Editing a nanobody against a DUF3291 protein

The target was a DUF3291 domain-containing protein from Bacillales.

Target sequence: MFISVTRLHLSGKRKLPGFSLHTLRSTIQLKKAPGLKFSSFNKEGWTTFWTLTVWENKEMMRNYRNTGHHLEAMKASWKLADELEYIHWESGNIPIWDECKRKLHAEYGRG

Starting nanobody, numbered sequentially along the chain: QVQLVETGGGLVQPGGSLRLSCTASGFTEKVPLLYWVRQAPGKGLEWLSEIGYKDDDKSYADSVKGRFTISRDNAKNTLYLQMNSLQPDDTAVYFCAKWPSRRYTSGAALHYWGQGTQVTVSS

In silico complex, binder last:
């Protein structure tokens, strides 16, 4: 299985309405995405958001990521956020959030 | 100041070819990861192609496989898109975009997009 984890930090609480709209639209798209095995969302405080998605393979994750509302969100991210971090790996198991956060922080030198 | 500049657009007849270039400047990464997206009139965004850190790590949208080729010149920080067998449906504004930095050494922690270059395929 192909694992994708994203951490996004909003540049301020006033960005929440715009972020929520993009997230809603991307989530509707996600629920229809071929190859999605699992998804989970995790919030840290008011402005930090984690997304876990698990896919049959990398190509199916890429096809979701690079289309529709998610692609629009990628273009809009600079208006909403000041940090966008991501990590990918392959695993036979769906990770728990502790593992996801440790792997991402280690990739960005915080680990 | 960070900048992505697309060039090479223009008017071409059906069946023709164009090569787009995207030059990245002002980013602190030595190898910025860039990708191509287009937007046809009245349509949404369409991702076209990306290239990873290794030159053989290339991906294409089904709509352009076999006709478009992505490449780059790391010495010039320039991404290319060779477009062959162009048809009227390829008419669009073509954007170069950059993935967020993997290492925080710049203000480029987000996706960044150029202003685009127009490609028109018409008889």

All structures and changes in binding described here were computed predictions, and none was measured in the lab.

The first candidate carried W99->I/L110->F, both in the nanobody's CDR3 loop. W99 had rested against target R65 and M74, and L110 against target W78, A81, D82 and E83. Predicted affinity fell sharply, and the starting design remained the parent. The model could not place the variant reliably, and either edit might have been responsible.

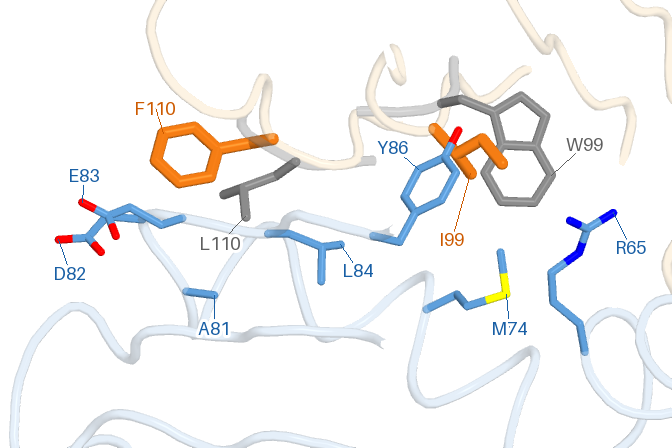
W99->I/L110->F near target R65, M74 and A81 to L84, with old side chains in gray, new ones in orange and target residues in blue. These views use one predicted model apiece and draw its polar contacts as dashes; the text counts only contacts that most of the models share.

A109->W enlarged a CDR3 residue whose backbone was hydrogen-bonded to the backbone of target L84. Predicted binding was about the same, and the edit was not kept. The tryptophan preserved that bond and added contact with target E83. A bond between backbones needs no particular side chain, which may explain the tolerance.

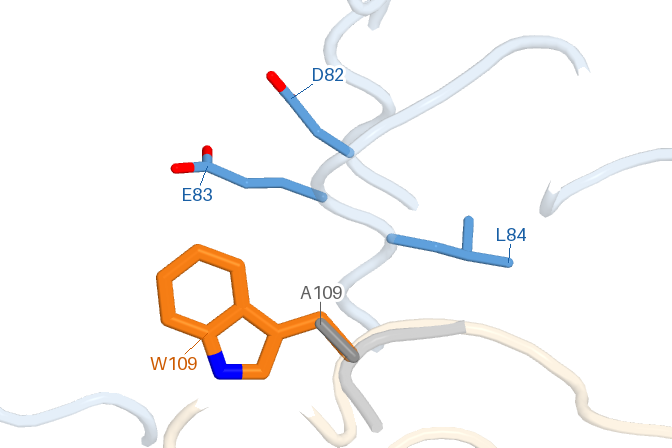
A109->W beside target D82, E83 and L84.

Next came L110->F alone, replacing the leucine that touched target W78 and A81 to E83. This candidate was predicted to bind more tightly and became the parent. The phenylalanine lay against target S77 and W78, while nanobody H111 gained a backbone hydrogen bond to target S77 and nanobody R102 stopped packing against target Y86. Aromatic contact with W78 may have helped. The result also pointed to W99->I as the harmful edit in the first pair.

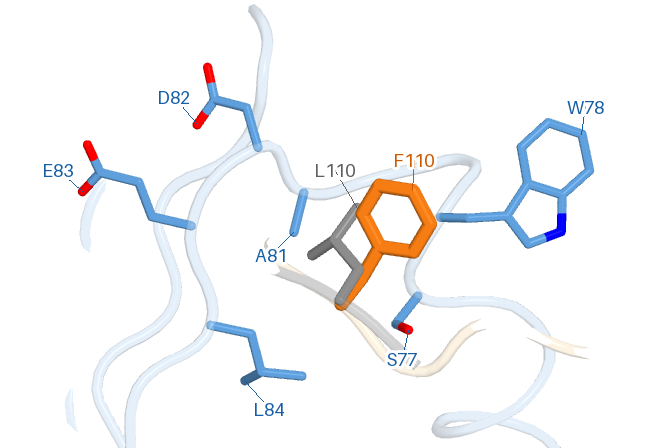
L110->F with target S77, W78 and A81 to L84.

P100->W replaced a CDR3 proline that sat against target L84 and Y86. The calculation strongly disfavored it, so the proline stayed. No dependable binding pose emerged. Proline is compact and restricts the backbone, so tryptophan may have both crowded the target strand and loosened the loop.

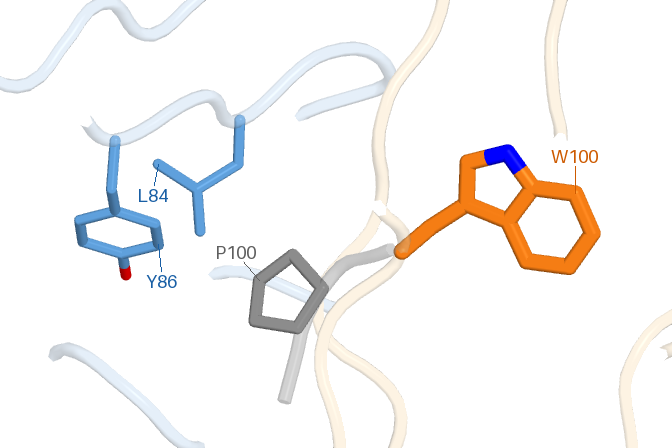
P100->W next to target L84 and Y86.

E50->Y/F110->Y introduced two tyrosines. E50, in CDR2, had formed salt bridges with target R62 and R65, and F110 had touched target S77 and W78. By the model, this candidate was far less likely to bind, and it was dropped. Its placement was uncertain. Taking a negative charge away from two helical arginines was a plausible cause, although the added hydroxyl at 110 could also have mattered.

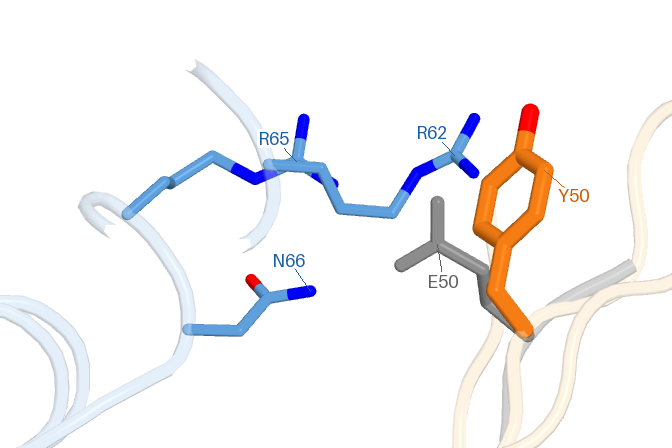
E50->Y laid onto the parent's pose, with target R62, R65 and N66.

Y104->E/A109->L/H111->D changed three CDR3 residues. In the parent, Y104 hydrogen-bonded to the backbone of target L84 and E85 and touched target E85 and Y108. A109 contacted target D82 and paired with the L84 backbone, while H111 lay against target M74 and bonded through its backbone to target S77. The result was a much poorer predicted binder and was set aside. There was no trustworthy pose to inspect, but two new acids near the target's D82, E83 and E85 may have been repelled.

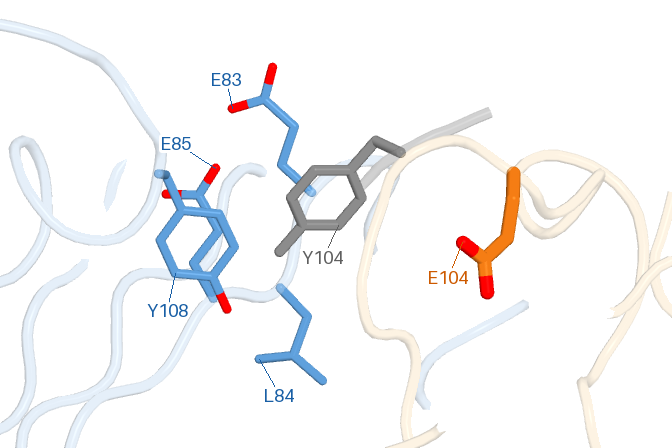
Y104->E laid onto the parent's pose, with target E83, L84, E85 and Y108.

R102->K/A109->S/F110->T also lay within CDR3. R102 had touched target E107 and Y108, forming a salt bridge with the former, A109 had met target D82 and L84, and F110 had covered target S77 and W78. Predicted affinity rose greatly, making this the new parent. K102 lay against target Y86 and hydrogen-bonded to its backbone. S109 kept the L84 bond and added one to the backbone of target D82, and T110 contacted target S77, W78, A81 and D82. The loop probably fitted the target strand more closely, though this comparison could not divide the credit among the edits.

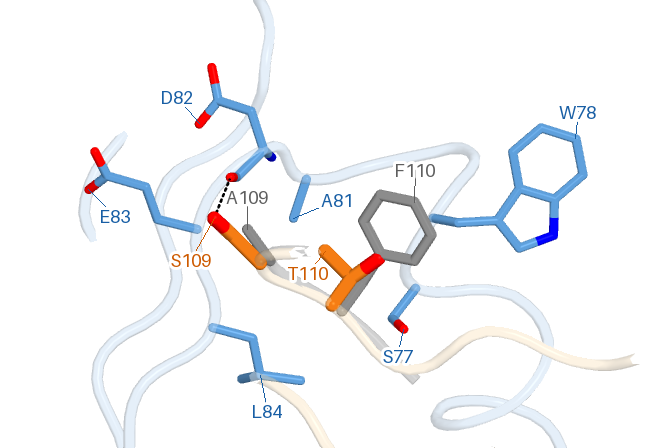
A109->S/F110->T with target S77, W78 and A81 to L84.

W99->S removed the large ring that rested on target R65 and M74. Predicted affinity hardly moved, and the parent was retained. The serine only grazed target Y86. Elsewhere, nanobody Y112 gained contact with target W78 and nanobody E50 packed against target R62, while nanobody L45 lost target K75. The tryptophan therefore seemed dispensable, suggesting that the earlier trouble came from isoleucine itself, perhaps its branched shape.

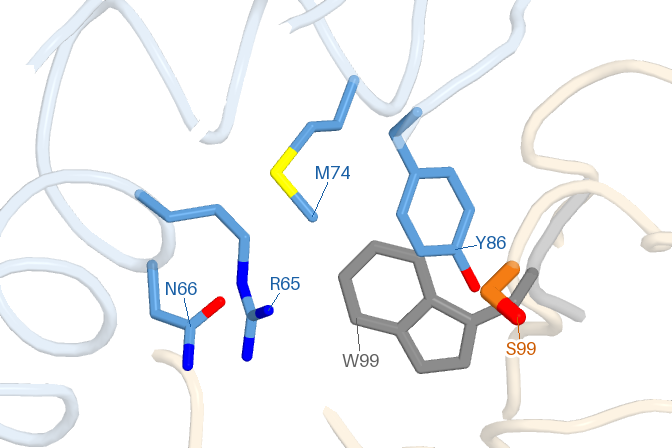
W99->S among target R65, N66, M74 and Y86.

K102->Y/T110->F put aromatic rings in place of the lysine bonded to target Y86 and the threonine touching target S77, W78, A81 and D82. This candidate was predicted to bind far more weakly and went no further. The model found no convincing arrangement for it. Phenylalanine had been acceptable at 110 before, so the cause may have been the tyrosine, or a poorer fit for phenylalanine in the altered loop.

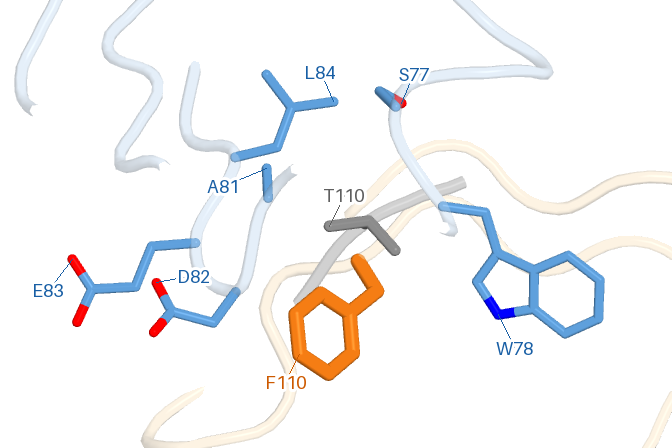
T110->F facing target S77, W78 and A81 to L84.

V31->I/W99->S combined an edit in CDR1, where the valine had no consistent target contact, with removal of the tryptophan from target R65 and M74. The calculation favored the pair, which became the parent. I31 made no consistent contact either, and S99 again just brushed target Y86. Nanobody Y104 gained packing and a hydrogen bond with target E85, nanobody Y112 reached target W78, and nanobody L45 lost target K75. Since W99->S alone had been neutral, V31->I appeared to make the difference, at least alongside serine. Its own contacts did not explain why, so the effect may have come through loop shape.

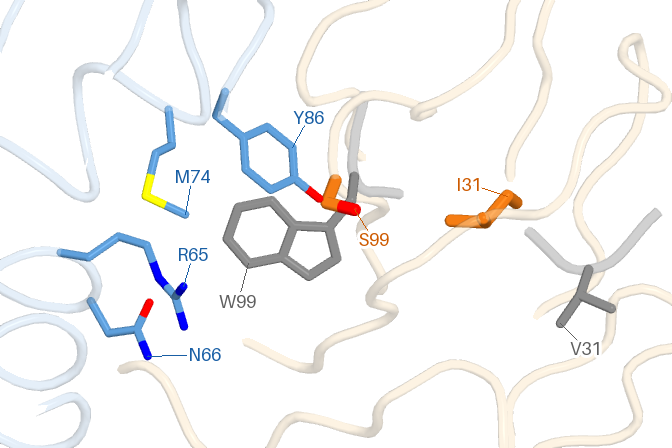
V31->I/W99->S, shown with target R65, N66, M74 and Y86.

Y35->G removed the side chain of a CDR1 tyrosine that leaned on target M74. Predicted affinity dropped steeply, and the edit was discarded. The variant had no reliable pose. Glycine probably left a gap beside the methionine and may have made the nanobody's backbone more flexible.

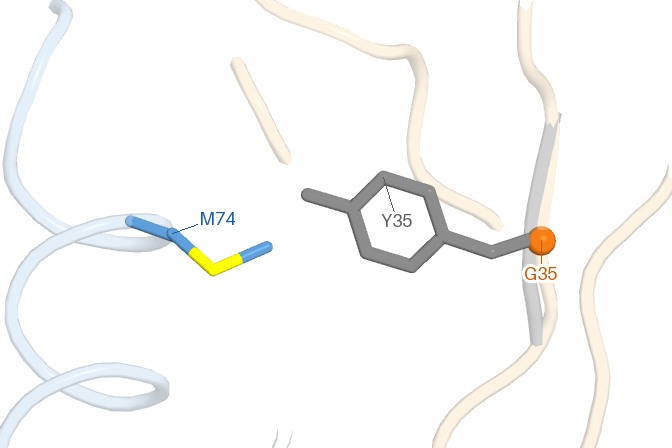
Y35->G laid onto the parent's pose beside target M74.

Y35->V placed a small hydrophobic residue at the same contact with target M74. This too was a far poorer predicted binder, so Y35 remained. Again the model could not settle on a placement. Hydrophobic character alone seemed insufficient, and both results suggested a need for the reach or flat face of the tyrosine ring.

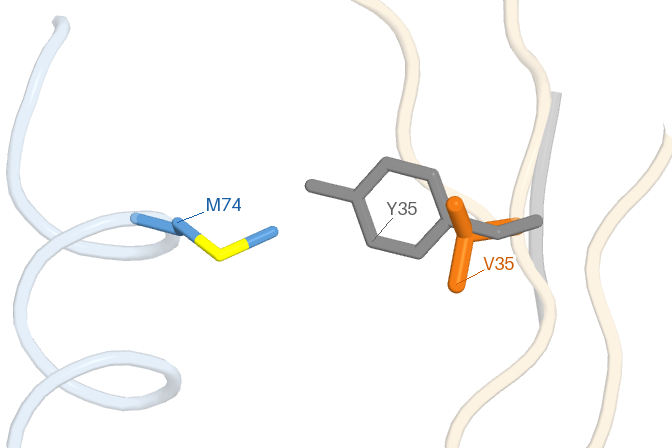
Y35->V laid onto the parent's pose beside target M74.

K102->L/T110->Y/H111->M made CDR3 more hydrophobic. K102 had bonded to the backbone of target Y86 and touched target Y86 and Y108, T110 had met target S77, W78 and A81, and H111 had contacted target M74 and S77. The model rated binding much less likely, and the parent stood. Without a credible pose the cause stayed open, though crowding by tyrosine at 110 was one possibility.

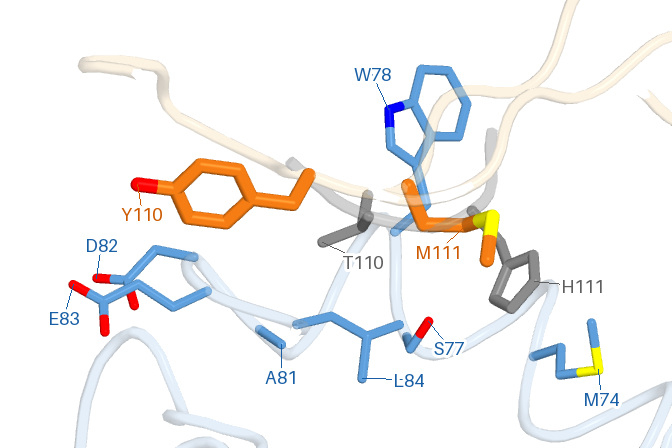
T110->Y/H111->M near target M74, S77, W78 and A81 to L84.

Y104->D/T110->F replaced the tyrosine that bonded to target E85 and lay against target Y108, along with the threonine on target S77, W78 and A81. The pair was heavily disfavored by the calculation and was not carried forward. D104 had no lasting target contact, and F110 touched target L84 instead of the threonine's partners. Nanobody K102 left target Y86 for E107, and nanobody Y112 lost target W78. Repulsion between the new aspartate and target E85, extra bulk at 110, or both may have displaced the loop.

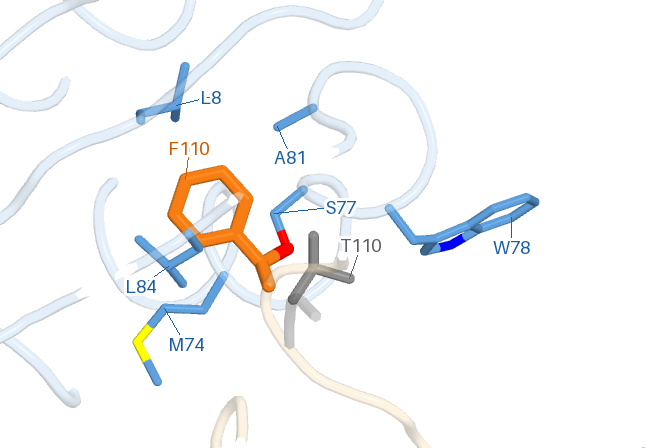
T110->F amid target L8, M74, S77, W78, A81 and L84.

T110->L restored the starting leucine where threonine contacted target S77, W78 and A81. The candidate was predicted to bind much more weakly, so threonine was kept. Leucine touched target W78 and A81 to E83 but not S77, and nanobody Y104 lost its hold on target E85 and Y108. This single edit showed that position 110 mattered in its own right, probably because the longer side chain shifted other parts of CDR3.

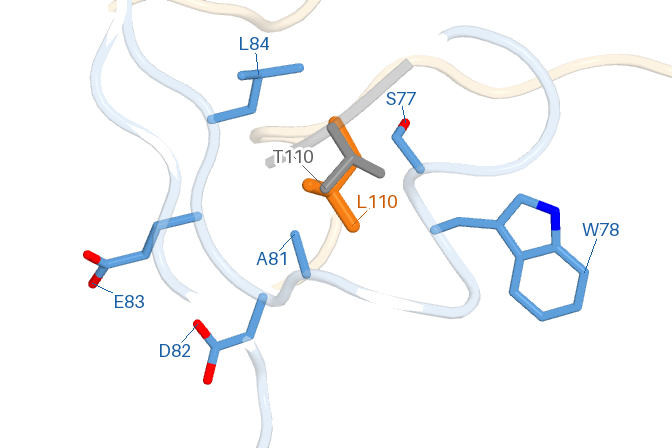
T110->L alongside target S77, W78 and A81 to L84.

S59->P/Y104->K altered a CDR2 serine that touched and hydrogen-bonded to target R62, and the CDR3 tyrosine on target E85 and Y108. Predicted affinity fell a long way, leaving the parent unchanged. P59 still touched R62 but had no hydroxyl to bond with it, and K104 found no stable partner. Nanobody T110 and H111 lost target S77, and T110 also lost target W78. New contacts, including a salt bridge from nanobody D57 to target R62, apparently did not compensate. Either edit could have driven the loss.

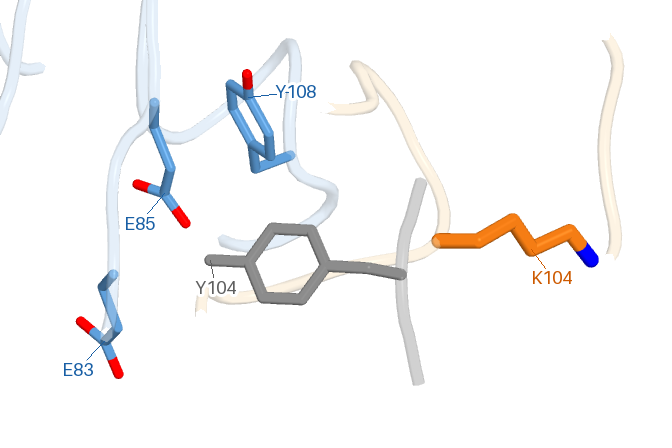
Y104->K near target E83, E85 and Y108.

The best design overall carried V31->I/W99->S/R102->K/A109->S/L110->T. It had a confidently modelled interface and was predicted to bind far more tightly than the start.

Final sequence: QVQLVETGGGLVQPGGSLRLSCTASGFTEKIPLLYWVRQAPGKGLEWLSEIGYKDDDKSYADSVKGRFTISRDNAKNTLYLQMNSLQPDDTAVYFCAKSPSKRYTSGASTHYWGQGTQVTVSS

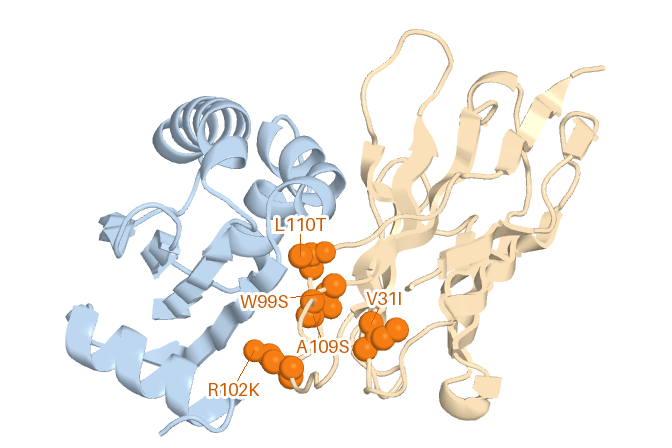
The whole final complex, with the target in pale blue, the nanobody in pale orange and side chains that differ from the start as orange spheres.

Against this target, the predictions favored a CDR3 fitted closely to the strand from D82 to Y86. That meant a compact proline at 100, lysine at 102 bonding to the backbone of target Y86, and serine at 109 pairing with the backbone of target D82 and L84, although the lysine and serine were never tested alone. Position 110 did best with a small threonine against target S77, W78 and A81. Tyrosine suited 104, by target E85 and Y108, and every candidate with a charge there fared badly, always alongside other edits.

On the target's helices, the favored designs kept aromatic Y35 against target M74, acidic E50 between target R62 and R65, and the hydrogen-bonding S59 by target R62. Hydrophobic framework residues V37, L45 and W113 covered target L71. Position 99 accepted tryptophan or serine, and serine did best with isoleucine at 31. The predictions argued most directly against shrinking Y35, or placing tryptophan at 100, isoleucine at 99 or leucine at 110.